Fitting a two-helix minibinder to anti-sigma F factor

The surface we are covering on this anti-sigma F factor, from Eubacteriales, is mostly helix, with loops along its edge. It offers a hydrophobic patch, a run of acidic side chains and some arginines. Our binder has 72 residues and lays two helices across it.

Here is the target: MTEKTMNHVKIEFSSLPENVSLARVLIASLVAQIDTTLNDLEEVKVAVSEAVSNSIIHGYQNKPDGMVKLEVFIKDGILDITIEDSGIGIENVEEAMTPMFSTIPERMGLGFAFMKSFMDSVSVNSSLDQGTKVSLRKKIISDSSCALMAK

And here is the starting binder: MPSRRRRRRRRRYARLLSAFFQSRAYARALRRMLAQGPSDRIRRLLRQTRRHMRVMVRSLRRLAAEEAADRQ

This is the structural model for those sequences.
Amino acid sequence: MTEKTMNHVKIEFSSLPENVSLARVLIASLVAQIDTTLNDLEEVKVAVSEAVSNSIIHGYQNKPDGMVKLEVFIKDGILDITIEDSGIGIENVEEAMTPMFSTIPERMGLGFAFMKSFMDSVSVNSSLDQGTKVSLRKKIISDSSCALMAK
Amino acid sequence: MPSRRRRRRRRRYARLLSAFFQSRAYARALRRMLAQGPSDRIRRLLRQTRRHMRVMVRSLRRLAAEEAADRQ
Repeated sequence: MTEKTMNHVKIEFSSLPENVSLARVLIASLVAQIDTTLNDLEEVKVAVSEAVSNSIIHGYQNKPDGMVKLEVFIKDGILDITIEDSGIGIENVEEAMTPMFSTIPERMGLGFAFMKSFMDSVSVNSSLDQGTKVSLRKKIISDSSCALMAK
Repeated sequence: MPSRRRRRRRRRYARLLSAFFQSRAYARALRRMLAQGPSDRIRRLLRQTRRHMRVMVRSLRRLAAEEAADRQ
């Protein structure tokens, strides 16, 4: 693995609940190619898991016949991830991203809270009946000790 | 005045702590729903919430340790 590794992966999978685990494993494999800390790896796995869960639970209403698109771009230690669905969309994105408001949310707001906690930026593009695209960015800084040992 | 790095760490800590308490409340709500009847969907959500809360705890602990080290 080189210091200037550039990678671009696109994958699509059905909105089955089991595929949250698939997405988590995939992102872990891709991020492991960057000489990163265990903590950053775990945080990215959580953020991706929550975004995919939002597409399945909110976007497709737990129906298994939707398609989730996961795209990952890695360059110079910067990780760019998009999760896209063609589900029912979000009427008011600002409200959906507001910290907890109700006692039993359908998880969407909590998922955004996880993403915001762990990623450097979170962007949501959505409107009702037009699907949702979540864009996540994180700068992964190599652990000096791990980088040294990897050489 | 704290450095820009310390201010960023403190904001991250606050955000993460708020998300943790939201997660705890959500997990309690899921447990109450399971008490009303079994649901594989709700059990799966509870497991995921607990998994992610454990990552949050680790991250909170690390940020606290970094803050303490900067104060010496």

The binder's first helix runs past target P99, I104, L110 and A113. Its second meets target E42, E43, V46 and E50, and the aromatic pair F114 and F118. Every structure and binding effect here is a prediction, with no measurement behind it. Each candidate edits the binder and is compared with the baseline, the best design so far.

We begin with Q22V and H52R. With both applied, binding to the target is presumably much reduced. In the baseline, binder Q22 rests on target P99, while binder H52 lies against target V46, E50 and F114 and hydrogen bonds to E50. Now the binder sits differently: its valine meets target V46, and its arginine finds no lasting partner. We cannot divide the blame from this pair alone.

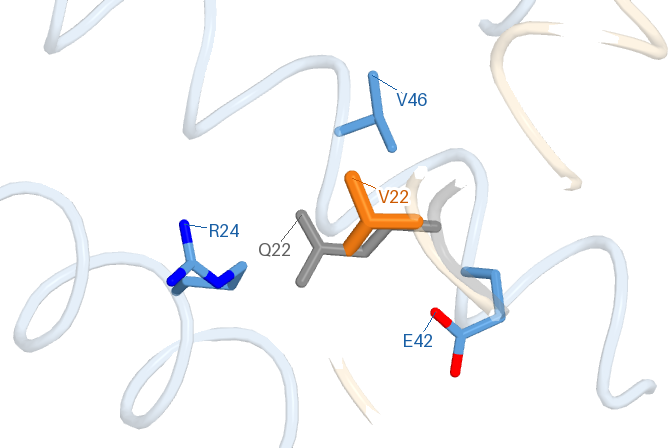
Q22V near target R24, E42 and V46, with the old binder laid onto the new pose, the old side chain gray, the new one orange and target residues blue. Dashes in these pictures mark polar contacts in a single prediction; a bond that most other predictions lack is treated as absent in the text.

Next is R51F, a variant thought to leave this binder far less able to bind the target. Binder R51, on the second helix, sits close to target R24, so removing a positive charge might seem a relief. Yet the variant has no reliable placement on the target, and the old contact does not explain why.

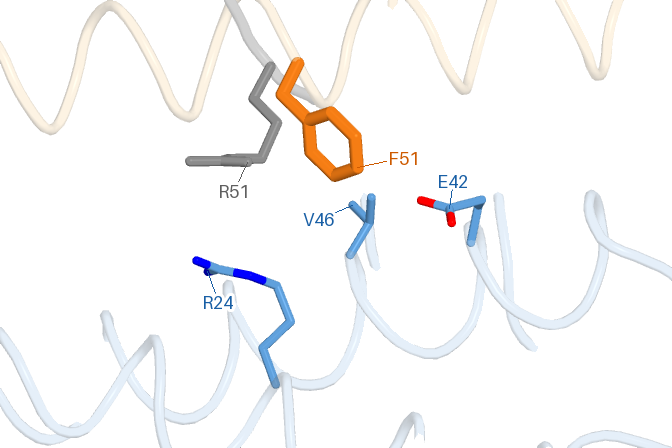
R51F with target R24, E42 and V46.

Now take Q48R with M56I. As far as binding the target goes, the pair is predicted to be severely detrimental. In the baseline, binder Q48 hydrogen bonds to target S53, and binder M56 leans on target F114 and F118. Afterward the binding position is uncertain. Arginine brings charge near target R107, and isoleucine branches close to the backbone, so either could be at fault.

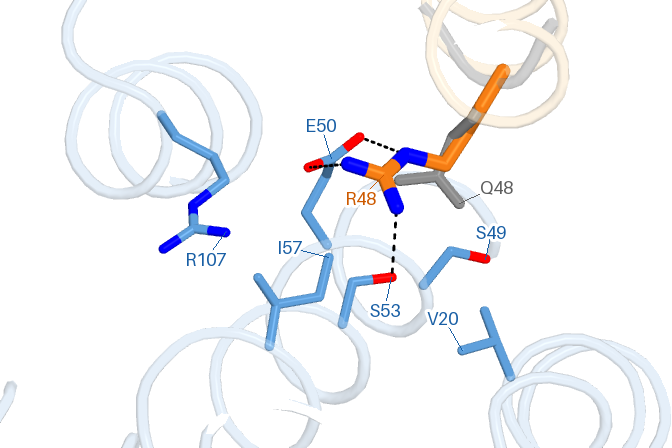
Q48R with target V20, S49, E50, S53, I57 and R107.

With Q22V applied alone, binding is presumably sharply reduced. The glutamine that lay against target P99 gives way to a shorter, branched side chain, and no dependable pose emerges. Valine may lack the reach, or sit poorly in the first helix. Either way, this edit needs no help from H52R to cost predicted binding.

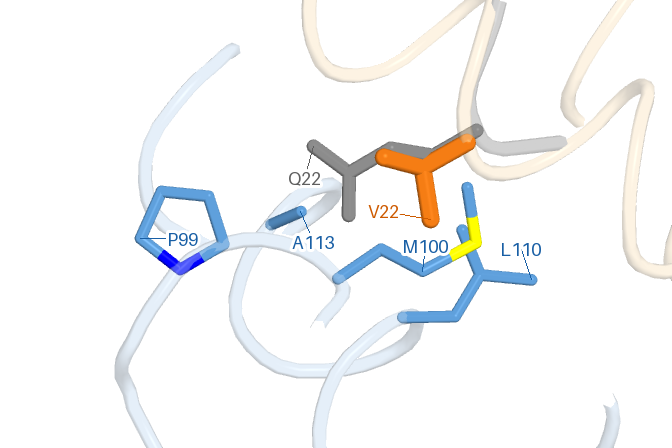
Q22V laid onto the earlier design's pose, with target P99, M100, L110 and A113.

The variant combining Q22R and V55A is thought to be much less able to bind. The binder shifts, taking position 22 from target P99 over to target V46 and R24, where like charges meet. Binder V55 had nestled among target E42, E43, V46 and F118, but alanine keeps no regular contact. Losing that packing plausibly matters, though the edits are not separated.

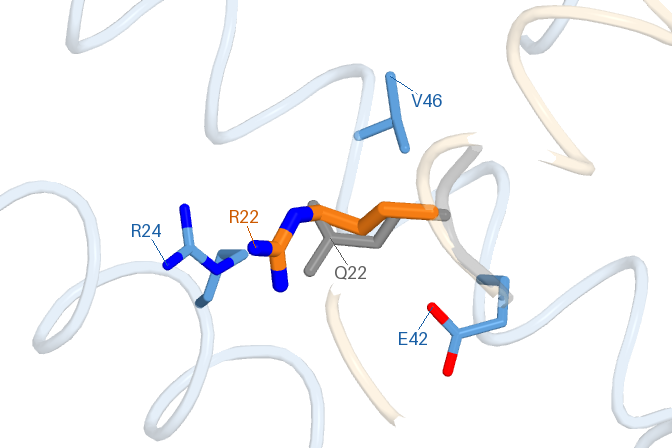
Q22R near target R24, E42 and V46, with the old binder laid onto the new pose.

Then come S18Q and R51F, which together are expected to be highly detrimental to binding. Binder S18, on the first helix, has no persistent contact to lose, and binder R51 is again the neighbor of target R24. The model cannot place this variant with confidence. R51F alone behaves the same way, so we learn only that S18Q does not rescue it.

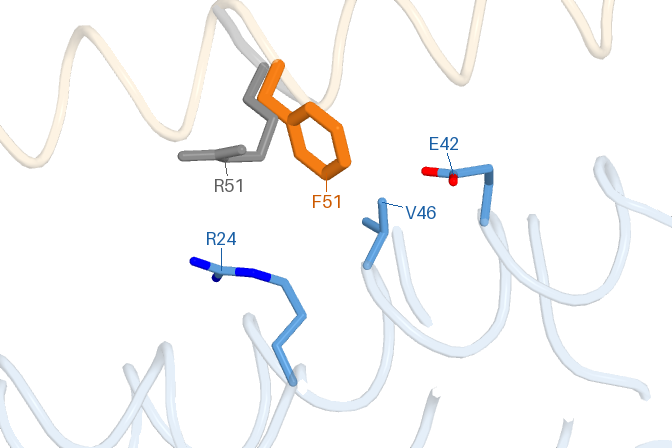
R51F with target R24, E42 and V46.

With Y26W applied, binding is presumably greatly reduced. The binder's tyrosine, on the first helix, fits against target P105, R107 and L110, where a loop meets a helix. Tryptophan keeps the aromatic character but is broader and has no hydroxyl, and the pose becomes doubtful. I would infer that this corner is particular about ring shape.

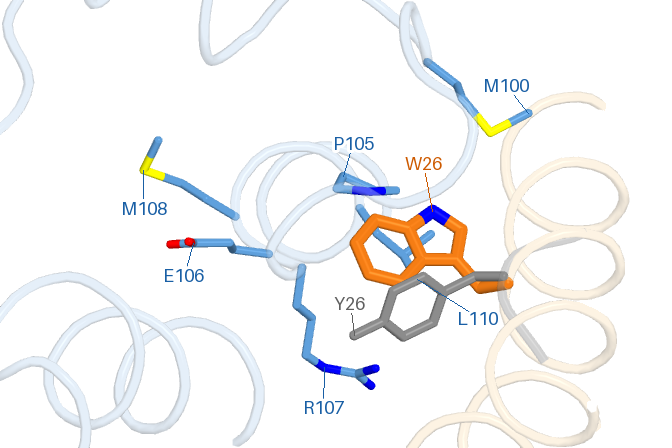
Y26W laid onto the earlier design's pose, with target M100, P105, E106, R107, M108 and L110.

The Q48M variant is thought to leave the binder far less able to bind. Methionine is about as long as glutamine, but has no amide to hydrogen bond with target S53, and no trustworthy pose is found. Together with the earlier candidate carrying Q48R, this suggests that the site prefers a neutral, polar side chain.

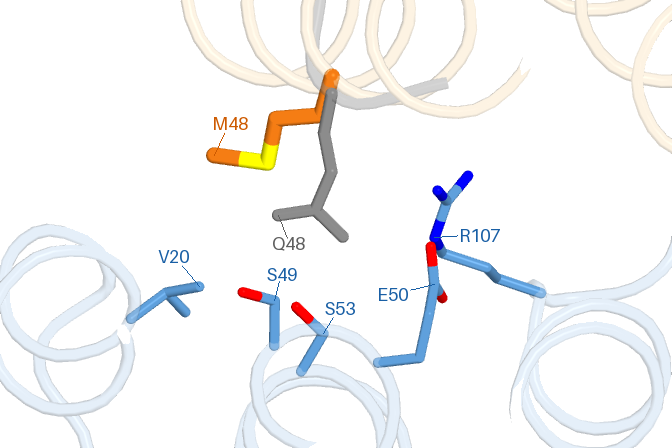
Q48M laid onto the earlier design's pose, with target V20, S49, E50, S53 and R107.

As for R44K, its predicted effect on binding is detrimental. Binder R44, early in the second helix, lies against target P17, whereas lysine makes no sustained contact. The charge is unchanged, so the arginine's extra reach and flat tip are probably what count.

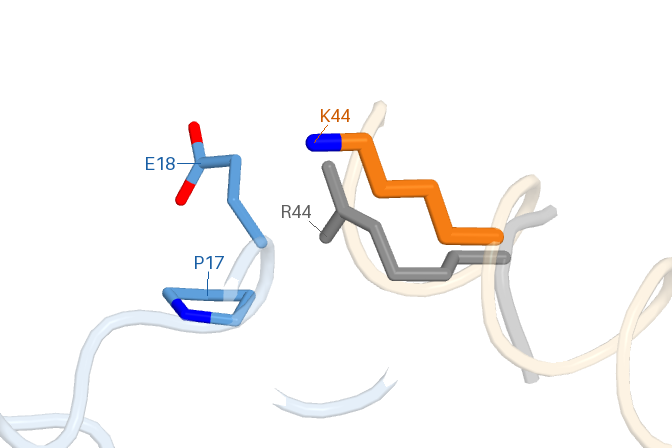
R44K with target P17 and E18.

With R15T and M56L applied, binding is presumably enhanced. Binder R15 touched target K116 and S117, and threonine keeps only S117. Binder L56 takes over the methionine's place on target F114 and F118, while binder S23 comes up against target L110 and F114. Less positive charge beside a lysine may help, as may a less flexible side chain on the aromatic rings, but neither edit is tested alone. Both go into the new baseline.

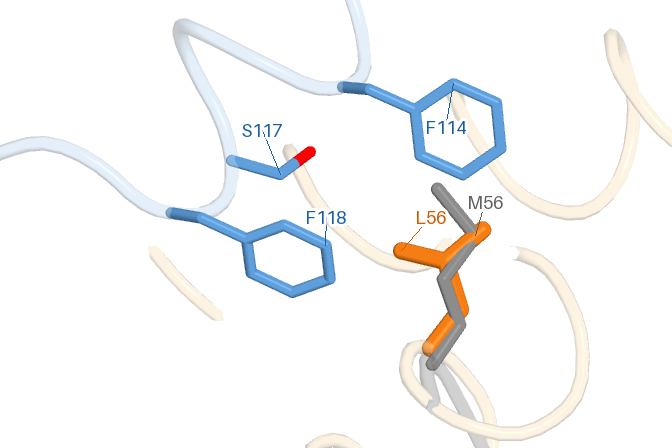
M56L with target F114, S117 and F118.

The variant with R32E and V55M is thought to be far less able to bind than that baseline. Binder position 32 stays out of steady contact either way. Binder M55 meets the same target residues as valine did, E42, E43, V46 and F118. But the first helix slips: binder T15 trades target S117 for K116, binder L16 leaves target F118, and binder S23 leaves target L110. The longer methionine may act as a wedge, although the charge reversal could also contribute.

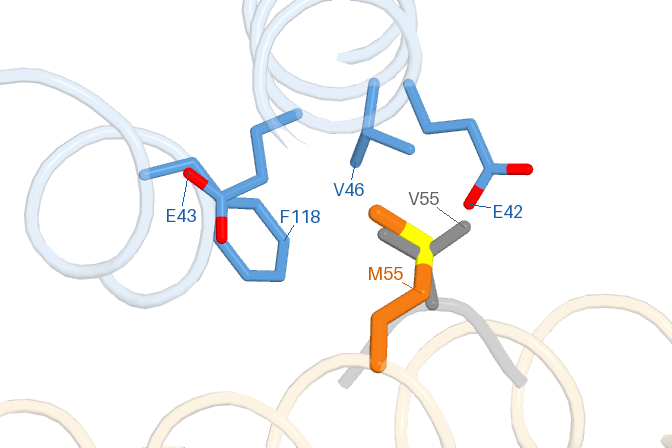
V55M with target E42, E43, V46 and F118.

Q22V now returns on the updated baseline, and for binding it is predicted to be strongly detrimental. Glutamine's contact with target P99 again gives way to an unresolved pose. Evidently T15 and L56 do not make this binder tolerant of the valine.

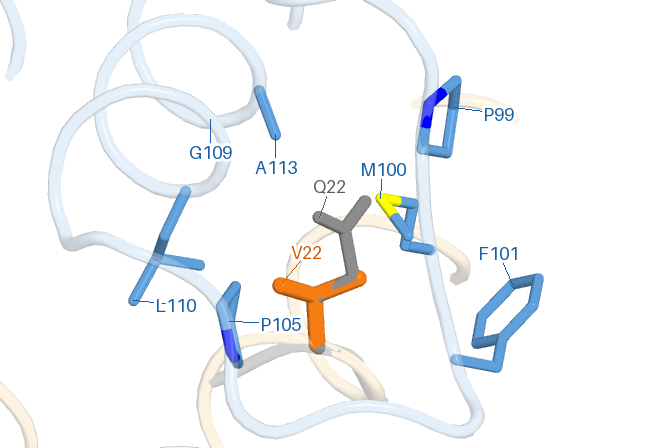
Q22V laid onto the earlier design's pose, with target P99, M100, F101, P105, G109, L110 and A113.

With A29E applied, binding is presumably maintained. Alanine and glutamate at this first-helix position both touch target I104. Perhaps the glutamate's carbon stem supplies the contact while its charge points into water. With no clear advantage, the baseline keeps alanine.

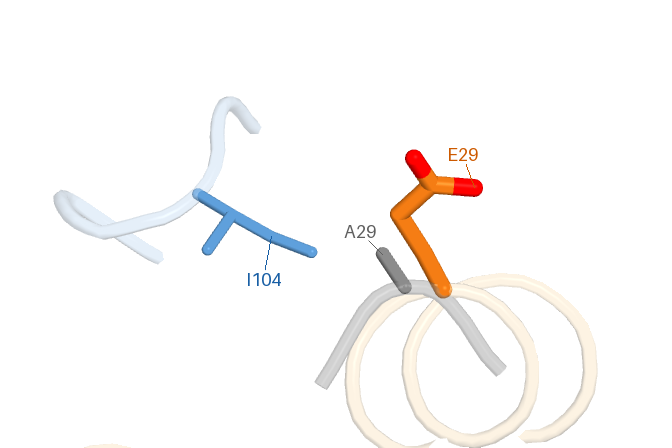
A29E with target I104.

The A19L variant is thought to leave the binder better able to bind. Alanine, on the first helix, reached only target A113, and leucine extends to F114 as well, apparently filling spare room on the hydrophobic patch. Elsewhere, binder R51 settles against target R24, binder R12 moves away from the like charge of target K138, and binder T15 and L16 let go of target S117. L19 joins T15 and L56 in the baseline.

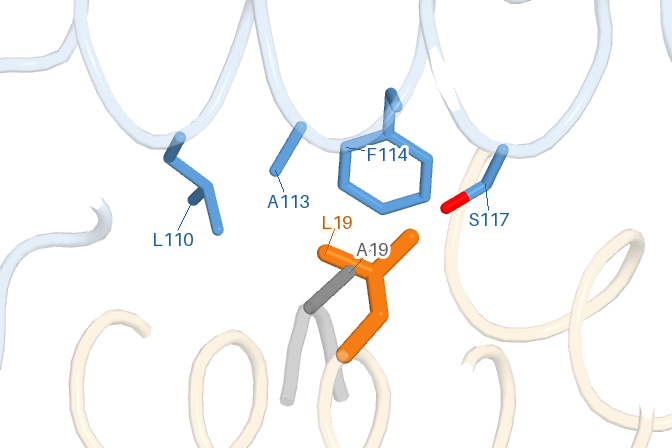
A19L with target L110, A113, F114 and S117.

Consider R51F with H52R, a pairing expected to be detrimental to binding. The contacts look attractive: binder F51 lies on target R24, K45 and V46 without the old charge repulsion, and binder R52 keeps the histidine's neighbors while forming a salt bridge to target E50. The first helix also gains contact with target F101, T103 and L110. However, binder Y26 and T49 lose target R107, and binder M33 loses target I104. Those losses may outweigh the gains.

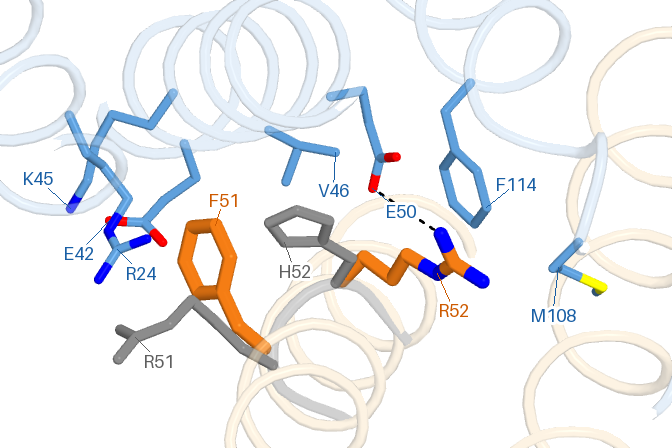
H52R and R51F with target R24, E42, K45, V46, E50, M108 and F114.

With R12M and S23F applied, binding is presumably much reduced. In this baseline, binder R12 forms a salt bridge with target E43 and a hydrogen bond to the backbone of target S117. Methionine can do neither, and merely grazes S117. Binder F23 presses on target L110 and F114, which serine now only brushes. Meanwhile binder V55 slides off target E42 and V46 toward F114, and binder S59 loses its bond to target N39. A lost polar anchor, an oversized ring, or both could be responsible.

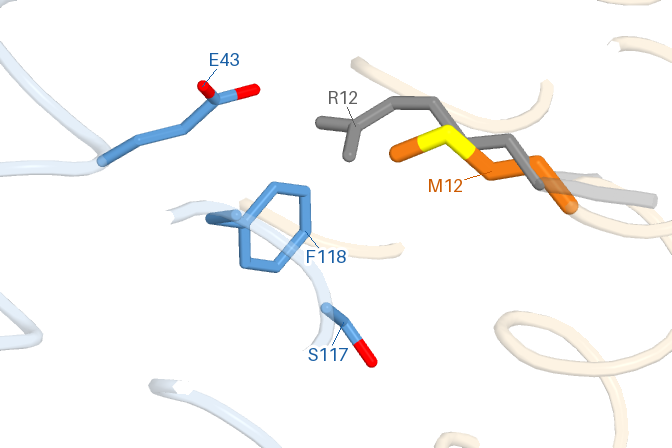
R12M with target E43, S117 and F118.

The H52R variant, on its own, is thought to leave the binder far less able to bind. Arginine gains the salt bridge with target E50 and stays on F114, but gives up V46. Again binder M33 parts from target I104, and binder T49 loses its bond to target R107. The compact histidine ring seems to fit in a way that charge cannot replace. Since the predicted loss is milder with R51F alongside, phenylalanine may partly compensate in that setting.

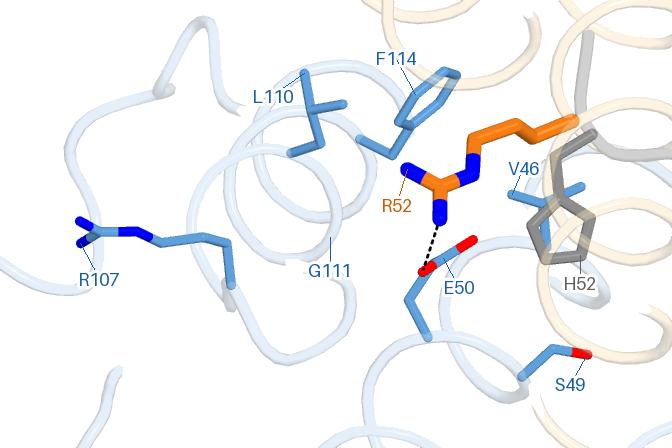
H52R with target V46, S49, E50, R107, L110, G111 and F114.

The best design overall carries R15T, A19L and M56L. It is predicted to bind far better than the start, with a confidently modelled interface.

Here is its sequence: MPSRRRRRRRRRYATLLSLFFQSRAYARALRRMLAQGPSDRIRRLLRQTRRHMRVLVRSLRRLAAEEAADRQ

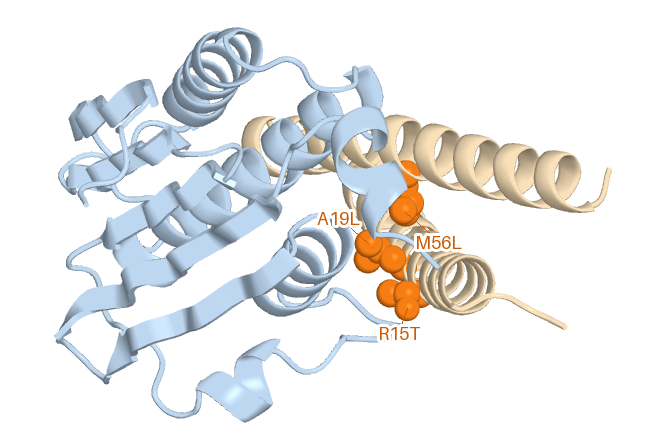
The whole final complex, with the target pale blue, the binder pale orange and side chains that differ from the start as orange spheres.

So what does this target want? The predictions favor medium-sized hydrophobic side chains on its patch: binder L19 on target A113 and F114, binder L56 on F114 and F118, and binder L16 on F118, with compact V55 beside target V46. Of the leucines, only L19 has a benefit shown by a single edit. Toward the target's loop, they favor binder Y26 against target R107 and L110, with binder M33 on target I104. Nearby, binder position 29 accepts alanine or glutamate.

Around that packing, the predictions favor well-fitted polar partners: binder H52 for target E50, Q48 for target S53, T49 for target R107, S59 for target N39 and E43, R12 for target E43, and R44 for target P17. Binder Q22 also seems worth keeping, although it is not among the final design's main contacts.

They argue against valine at binder position 22, tryptophan at 26, lysine at 44, methionine at 48 and arginine at 52, and counsel caution about resizing V55 or replacing R51. Above all, they favor edits that leave both helices seated, because a new salt bridge or larger ring can come with lost contacts elsewhere.